The target was a transcriptional regulator from Spirochaetota, or possibly one domain of it.

Target sequence: MSDESNEQYNYKNYDSILNSPIRLAIMSLLLGSGEAEFTFIRDSIGATDGNLSRHLAKLEEEKLIEVRKEFEGKKPVTWQKLTPEGKDALYAYLAKLEKLIASVKK

Starting minibinder sequence: ESSESEEEKIEALRRFVRNVDEFDDTMAEFVEKNLKGGDNAEALEKLRERFERLKKAAEEALEQ

Predicted complex (target, then binder):
């Protein structure tokens, strides 16, 4: 009963998540690469460890990415990958922008 | 058409253009450092082109 349209529908929207240039970059990179390790993403987008970790945690919380943890000898390694929901959210964001542009154009 | 949502649409488009500029700045450094990656660099470049096309369309819509 509490899940229908009161909270989730109105507050859970991909626009607020993807209106972040860094989260947009993370998801775009993962779409192109499939799966990527934390330090690769960090170096690719020029983020600090803490900043990237916070953005990845947000994406994981929203189920837009999956995180796989493993050890490579001396240190933990995490791998990130878009979920099907994450791919859908990215394409929905683009489609929404196209519709928005069309609604302004004559 | 609807004037009460027109200003919200314009602001959303302006924010999108700004976000693409910041996104492109973020990705430019990656492409420069990782162009030797081959397939991944090409995929990222195609995605950047899609965003650039949408940004141009948004800019054109904002000019009217």

All the structures here were predicted, and every shift in binding was computed from them rather than measured.

## Mutant 1: K9H and F30H

Carrying K9H and F30H, the binder was predicted to bind more weakly than the starting sequence, which remained the working design. Both changes lay in its first helix. Lys9 had rested against the target's Leu100, Ser103 and Val104; histidine kept Leu100 and a hydrogen bond to Ser103 but fell short of Val104. At position 30, histidine still met the target's Ser44 but lost its Phe40. Either loss of nonpolar contact could have mattered.

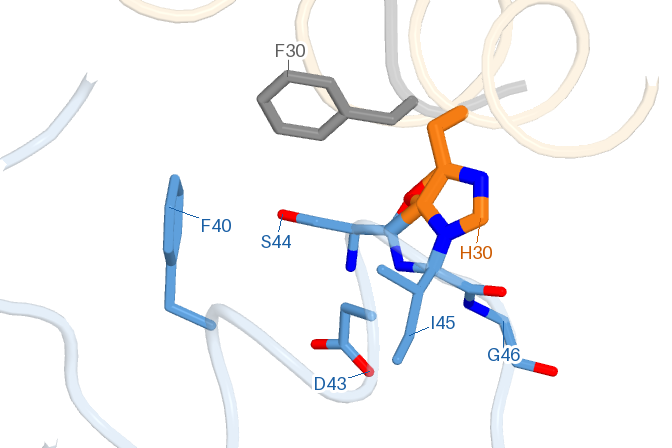
F30H is shown with the old side chain in gray, the new one in orange, and target residues including Phe40, Ser44 and Ile45 in blue. Here and below, any dashes link polar atoms that lie close in one sampled model; the text follows the consensus of the predictions, so the two can differ.

## Mutant 2: E6L and T26E

For E6L with T26E, the computed verdict was weaker binding, and the pair was dropped. In the first helix, Glu6 had made no lasting contact, while Thr26 had sat against the target's Ala25 and Ile45. The mutant could not be placed reliably on the target. A charge beside those nonpolar residues was a plausible culprit, but only an inference.

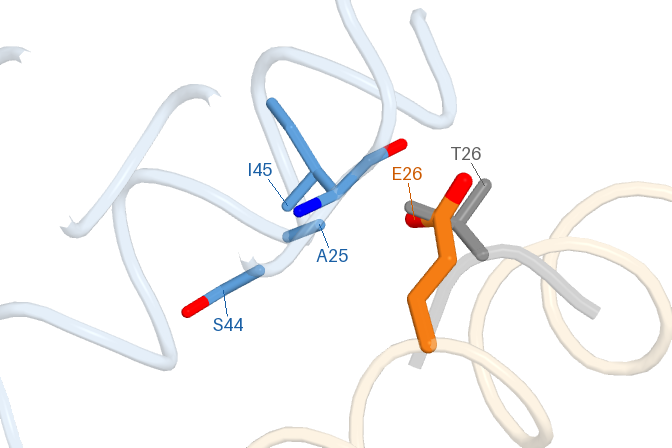
T26E is shown beside the target's Ala25, Ser44 and Ile45.

## Mutant 3: F23Q and T26S

The next mutant combined F23Q and T26S; predicted binding diminished, and neither was kept. Phe23, in the binder's first helix, had covered the target's Leu24, Ala25 and Ser28, whereas glutamine reached only Ala25. The binder's Ser26 held none of threonine's contacts, although its Met27 picked up the target's Ser28. Both changes removed nonpolar surface from a largely nonpolar patch, which probably explained the decline.

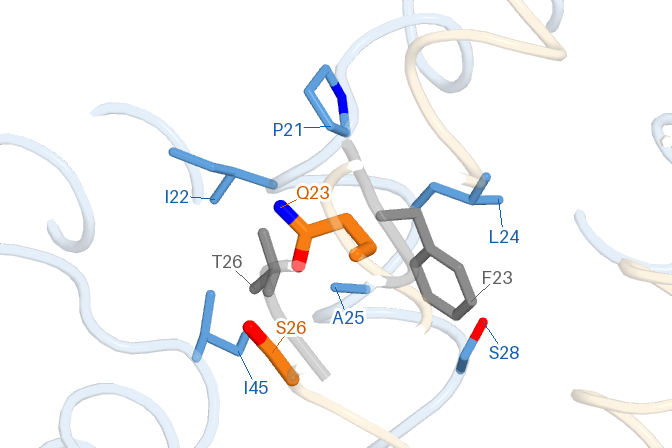
F23Q and T26S are shown with target residues including Leu24, Ala25, Ser28 and Ile45.

## Mutant 4: F23I

The binder was then altered by F23I alone. Its predicted grip tightened, and this became the working design. Isoleucine kept the target's Leu24 and Ala25 and exchanged Ser28 for Pro21. Nearby, the binder's Met27 moved from the target's Ala25 to Ser28, and its loop residue Leu35 met the target's Ser33. A compact, branched hydrophobic side chain seemed to fit this spot better than a flat ring.

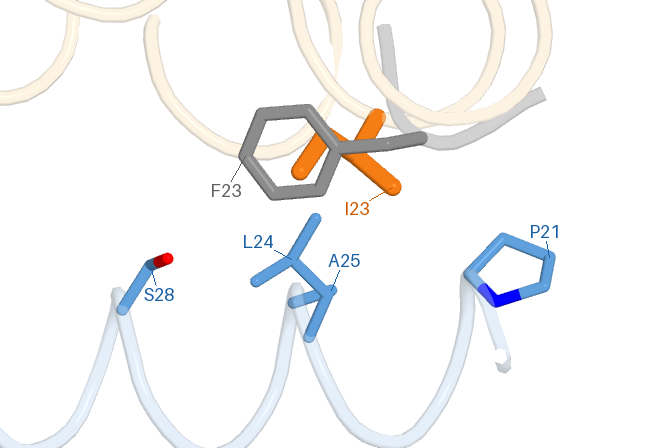
F23I is shown among the target's Pro21, Leu24, Ala25 and Ser28.

## Mutant 5: F30M and A57W

Scoring F30M with A57W suggested far poorer binding, so the working design stood. Its Phe30 had touched the target's Leu29, Ser33 and Ser44, and methionine let go of Ser33. In the second helix, Ala57 had touched only the target's Ile101, while tryptophan also reached Glu98 and Ala102. So a wider footprint was no guarantee of improvement. The bulky indole may have disturbed how the helix sat, or the ring at position 30 may have been missed.

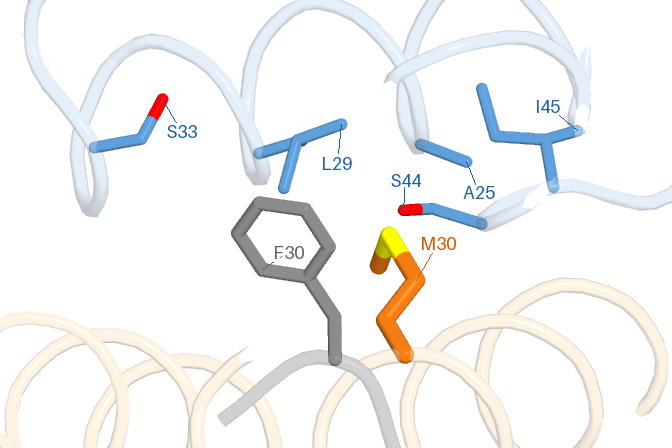
F30M is shown with target residues including Leu29, Ser33 and Ser44.

## Mutant 6: I23V and L47T

With I23V and L47T, the binder formed a far weaker modelled interaction than the working design, and both were discarded. Valine touched the same target residues as isoleucine. In the second helix, threonine at 47 kept the target's Ser28 but lost Leu31, and among other shifts the binder's Leu44 came off the target's Ser28. That pointed toward the shorter, more polar side chain at 47, though valine's smaller volume could also have contributed.

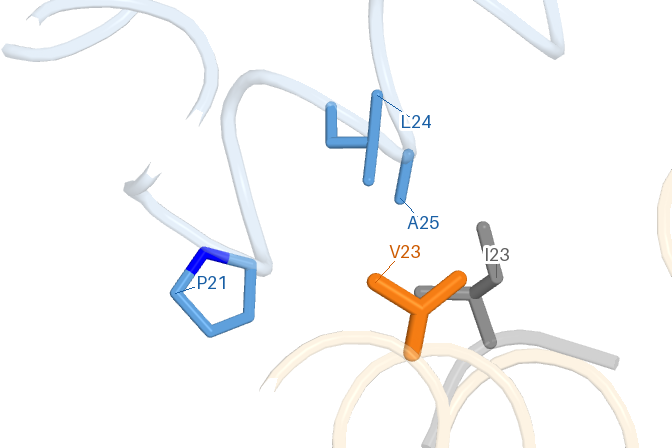
I23V is shown against the target's Pro21, Leu24 and Ala25.

## Mutant 7: L35V and L44H

For L35V with L44H, the prediction was weakened binding, and both leucines stayed. In the binder's loop, Leu35 had spanned the target's Gly32 and Ser33, but valine reached only Gly32. In the second helix, histidine at 44 traded the target's Ser28 for Leu29 and Gly32. The cost may have come from shorter reach, or from setting a polar ring against a leucine.

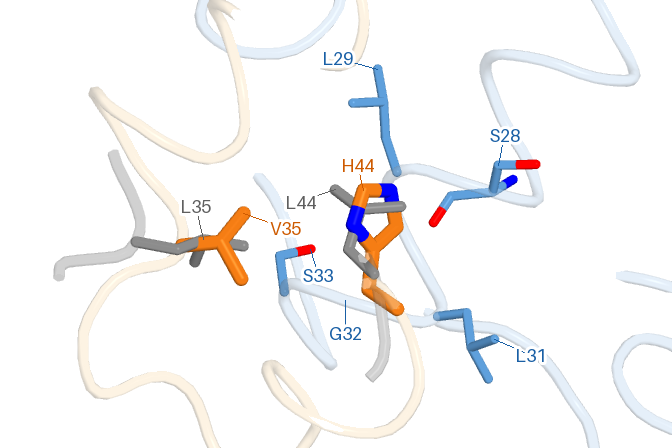
L44H and L35V are shown along the target's Ser28, Leu29, Leu31, Gly32 and Ser33.

## Mutant 8: K9F and A57M

This mutant carried K9F and A57M; computed binding fell sharply, and it was set aside. The binder's Lys9 had lain along the target's Leu100 and Val104, and its Ala57 against Ile101. Larger hydrophobic residues might have looked natural there, but no dependable arrangement of the complex emerged. Crowding was possible, though there were no new contacts to confirm it.

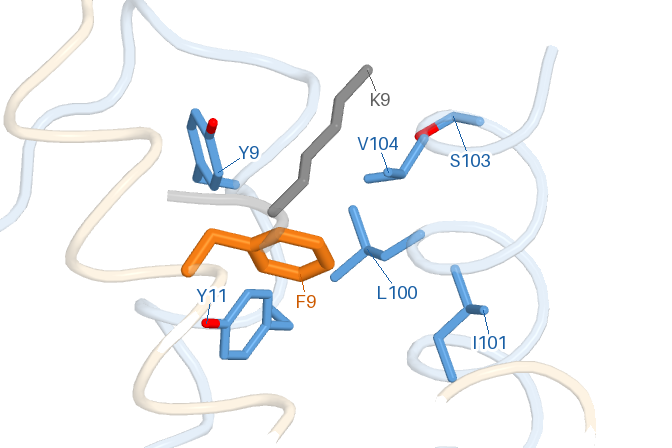
K9F is shown with target residues including Leu100, Ser103 and Val104.

## Mutant 9: A12R and A57G

The binder next received A12R and A57G. Its modelled hold strengthened, and both entered the working design. Ala12, in the first helix, had only grazed the target's Leu100. Arginine lay against that leucine and formed a salt bridge with the target's Asp15, although it also approached the like charge of Lys96. Glycine at 57 merely brushed the target's Ile101 and Lys105, while the binder's Leu54 gained contact with Ile101. The benefit could have come from arginine's new contacts, from glycine letting the second helix settle, or from both.

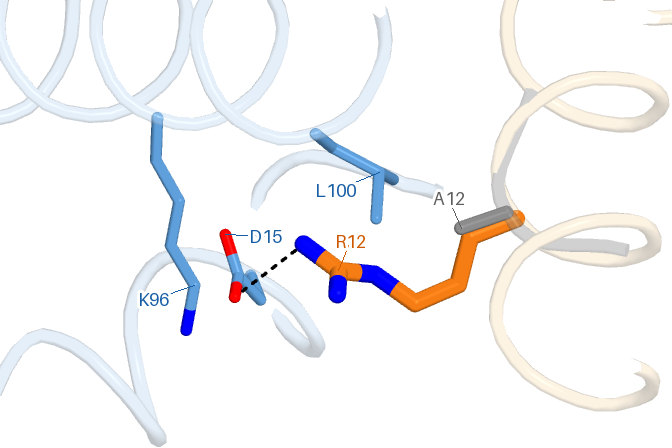
A12R is shown with the target's Asp15, Lys96 and Leu100.

## Mutant 10: I23A

Evaluating I23A suggested poorer binding, and isoleucine was retained. Alanine still touched the target's Leu24 and Ala25 but could not reach Pro21. Contacts also shifted along the first helix, where Phe16 gained the target's Tyr93 and Leu100 and Lys9 lost its hold on Val104. A methyl group was apparently too small to fill the site.

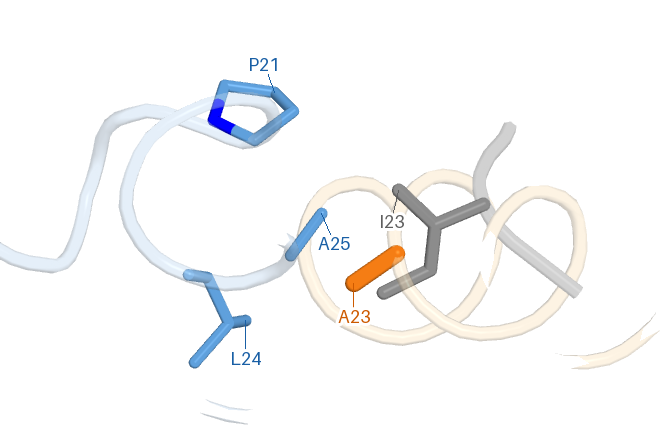
I23A is shown beside the target's Pro21, Leu24 and Ala25.

## Mutant 11: I23M

Carrying I23M, the binder made a weaker predicted interaction than the working design, and the change was rejected. Methionine, like alanine, kept the target's Leu24 and Ala25 and lost Pro21. Since methionine is hydrophobic and about as large as isoleucine, shape seemed to matter too, with branching near the backbone perhaps supplying the contact with the proline.

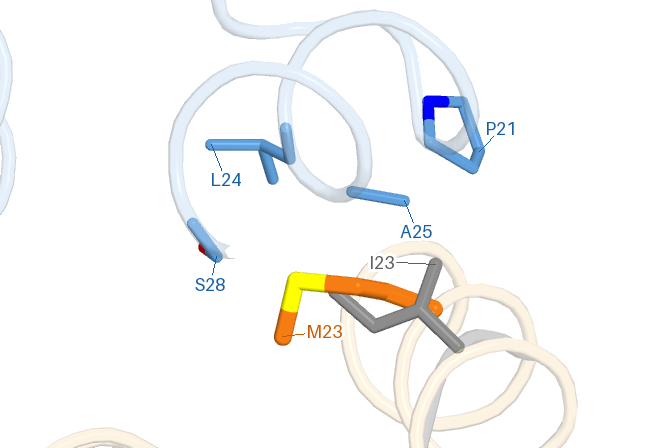
I23M is shown with the target's Pro21, Leu24, Ala25 and Ser28.

## Mutant 12: I10K

For I10K, the computed call was essentially unchanged binding, so the working design stayed as it was. Ile10, in the first helix, had only skimmed the target's Val104, and lysine made fuller contact with it. The position probably lay at the rim of the interface, where a lysine could leave its charge in water at little cost or benefit.

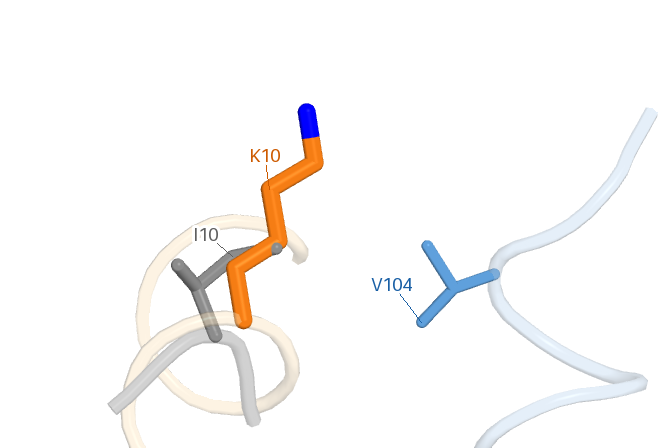
I10K is shown next to the target's Val104.

## Mutant 13: E29R and L44F

This mutant paired E29R with L44F; predicted binding was roughly preserved, and neither was adopted. Glu29, in the first helix, had lacked a steady partner, whereas arginine made a hydrogen bond to the backbone of the target's Ser44. Phenylalanine at binder position 44 met the target's Ser28 and Gly32, just as leucine had. Meanwhile the binder's Phe30 exchanged the target's Ser44 for Gly32. These effects may have been small, or may have cancelled.

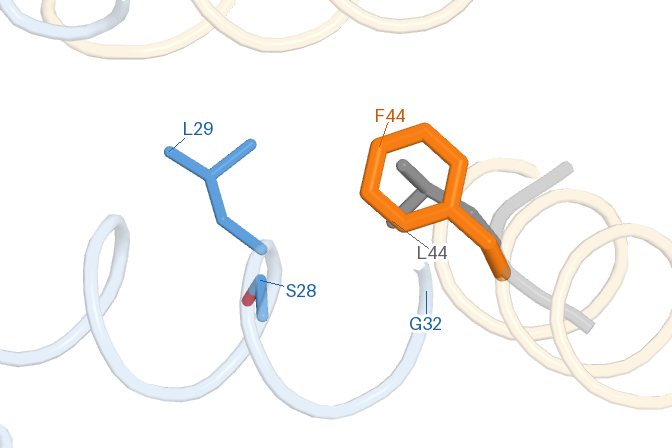
L44F is shown against the target's Ser28, Leu29 and Gly32.

## Mutant 14: T26S and A58S

The binder was altered by T26S and A58S. Its predicted grip loosened greatly, and the pair was abandoned. Serine at 26, like the threonine in the working design, made only glancing contact around the target's Ser44 and Ile45. Serine at 58, in the second helix, still met the target's Ile101. Elsewhere, the binder's Ile23 lost the target's Pro21, while its Asn40 gained a hydrogen bond to the backbone of Gly32. That loss, or a hydroxyl pressed against Ile101, may have hurt, but the contacts did not fully explain so large a drop.

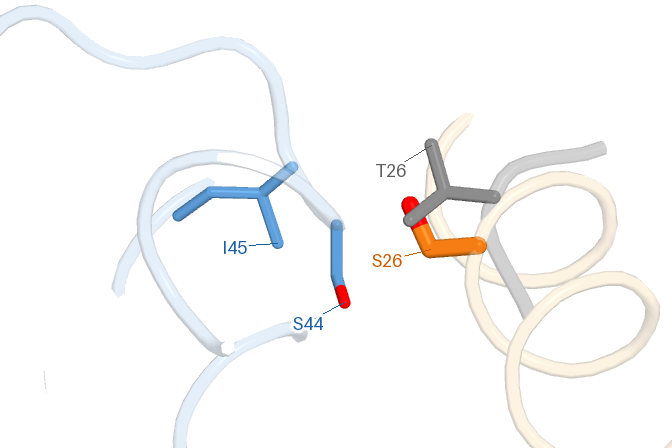
T26S is shown near the target's Ser44 and Ile45.

## Mutant 15: A58W

Scoring A58W pointed to much poorer binding, and alanine stayed. The binder's Ala58 had sat directly against the target's Ile101, and with tryptophan there the prediction gave no trustworthy placement. Most likely the helices approached too closely to admit a large ring. Together with the preceding mutant, this suggested a site for something small and nonpolar.

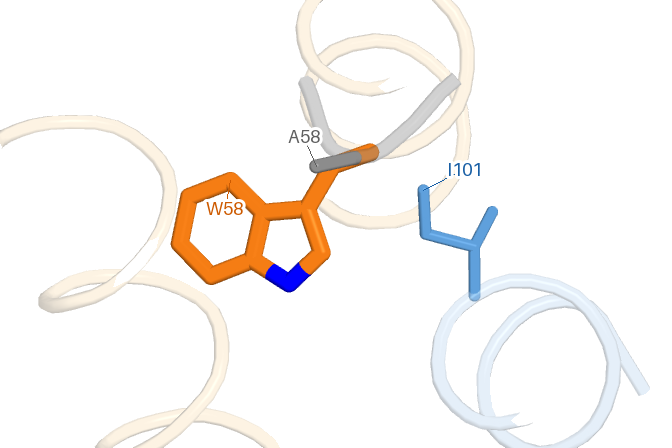
A58W is shown with the target's Ile101.

## Mutant 16: S2Y and M27L

Bearing S2Y and M27L, the binder formed a stronger predicted interaction, and this mutant became the working design. Position 2, near the binder's amino terminus, had no stable target contact before or after. Leucine at 27 lay against the target's Ser28 and Leu29, as methionine had, and the binder's Phe16 gained the target's Tyr93. The less flexible leucine may have seated the first helix better, but neither change was tested alone.

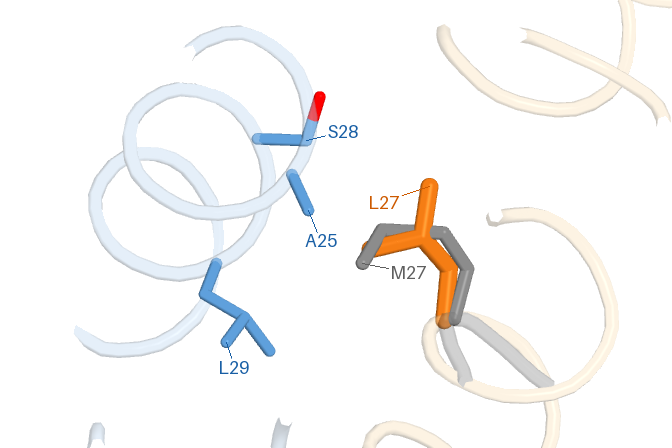
M27L is shown beside the target's Ala25, Ser28 and Leu29.

## Mutant 17: R12A

For the reversal R12A, modelled binding came out about the same, and the working design kept arginine. Alanine gave up the salt bridge to the target's Asp15 and only brushed Leu97 and Leu100, but it also removed the positive charge near Lys96. The binder's Lys9 regained its hydrogen bond to the target's Ser103. The salt bridge therefore looked dispensable, hinting that A57G had mattered in the earlier gain, although the surrounding sequence had since changed.

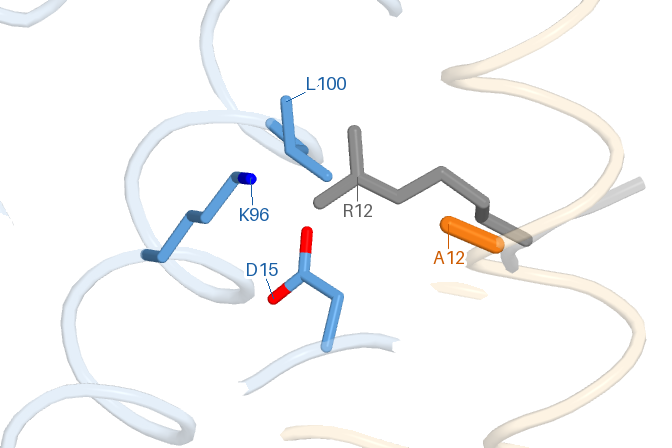
R12A is shown among the target's Asp15, Lys96 and Leu100.

## Mutant 18: N34I

The binder was modified by N34I. Its computed hold slackened, and the change was not kept. Asn34, at the end of the first helix, had rested on the target's Phe40, whereas isoleucine met Gly32 and Ser33. The binder's Phe16, Leu27 and Phe30 lost the target's Tyr93, Leu29 and Ser33, respectively. The new side chain seemed to win its contacts at the expense of the rest of the helix.

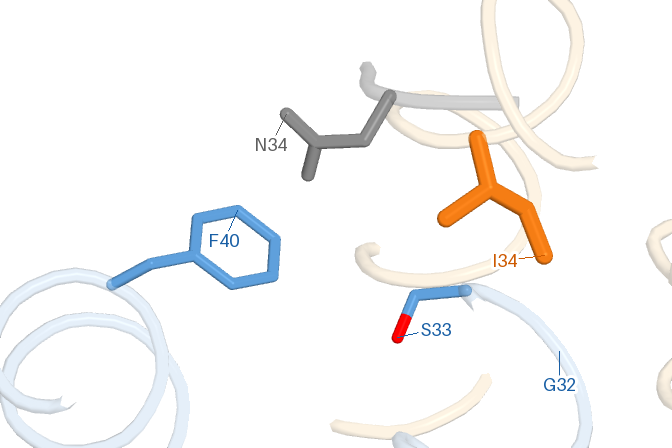
N34I is shown with the target's Gly32, Ser33 and Phe40.

## What the predictions favored

The best design overall was mutant 16, which carried S2Y, A12R, F23I, M27L and A57G. Its interface was confidently modelled, and it was predicted to bind far better than the start.

Final sequence: EYSESEEEKIERLRRFVRNVDEIDDTLAEFVEKNLKGGDNAEALEKLRERFERLKKGAEEALEQ

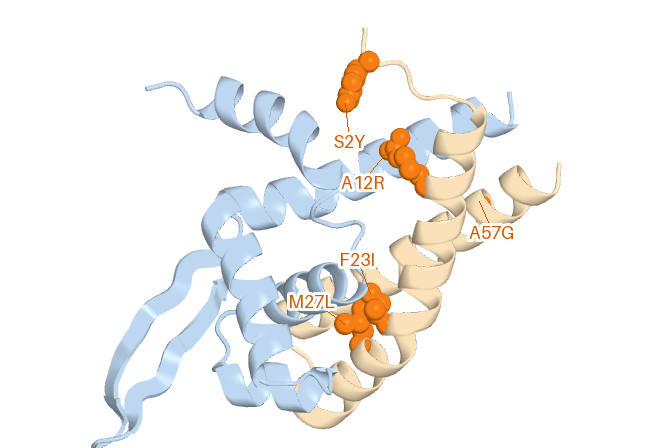
The whole final complex is shown with the target in pale blue, the binder in pale orange, and the side chains that differ from the start as orange spheres.

The predictions favored a binder that covered two largely nonpolar stretches of the target with closely fitting side chains. Around the target's Pro21 to Ser44, the binder's Ile23, Leu27, Phe30, Leu44 and Leu47 carried the interface. The clearest preference was for isoleucine at 23, which outranked phenylalanine, alanine and methionine in direct comparisons. Asparagine was also preferred to isoleucine at 34.

Along the target's Tyr93 to Lys105, the binder supplied hydrophobic Leu13, Phe16, Phe51 and Leu54, the long chain of Lys9, and small residues at 57, 58 and 61. Its Arg12, Arg50 and Glu60 formed salt bridges with the target's Asp15, Glu98 and Lys105, though the only one tested appeared optional.

The predictions argued against bulk at binder position 58. Less certainly, because those changes came in pairs, they also disfavored bulk at 57, rings at 9, replacing Thr26 or Phe30, shortening Leu35, and polar residues at 23, 44, 47 or 58. Above all, they favored medium-sized, branched hydrophobic side chains against the target's Pro21 to Leu29, and very small ones where the end of the binder's second helix passed the target's Ile101.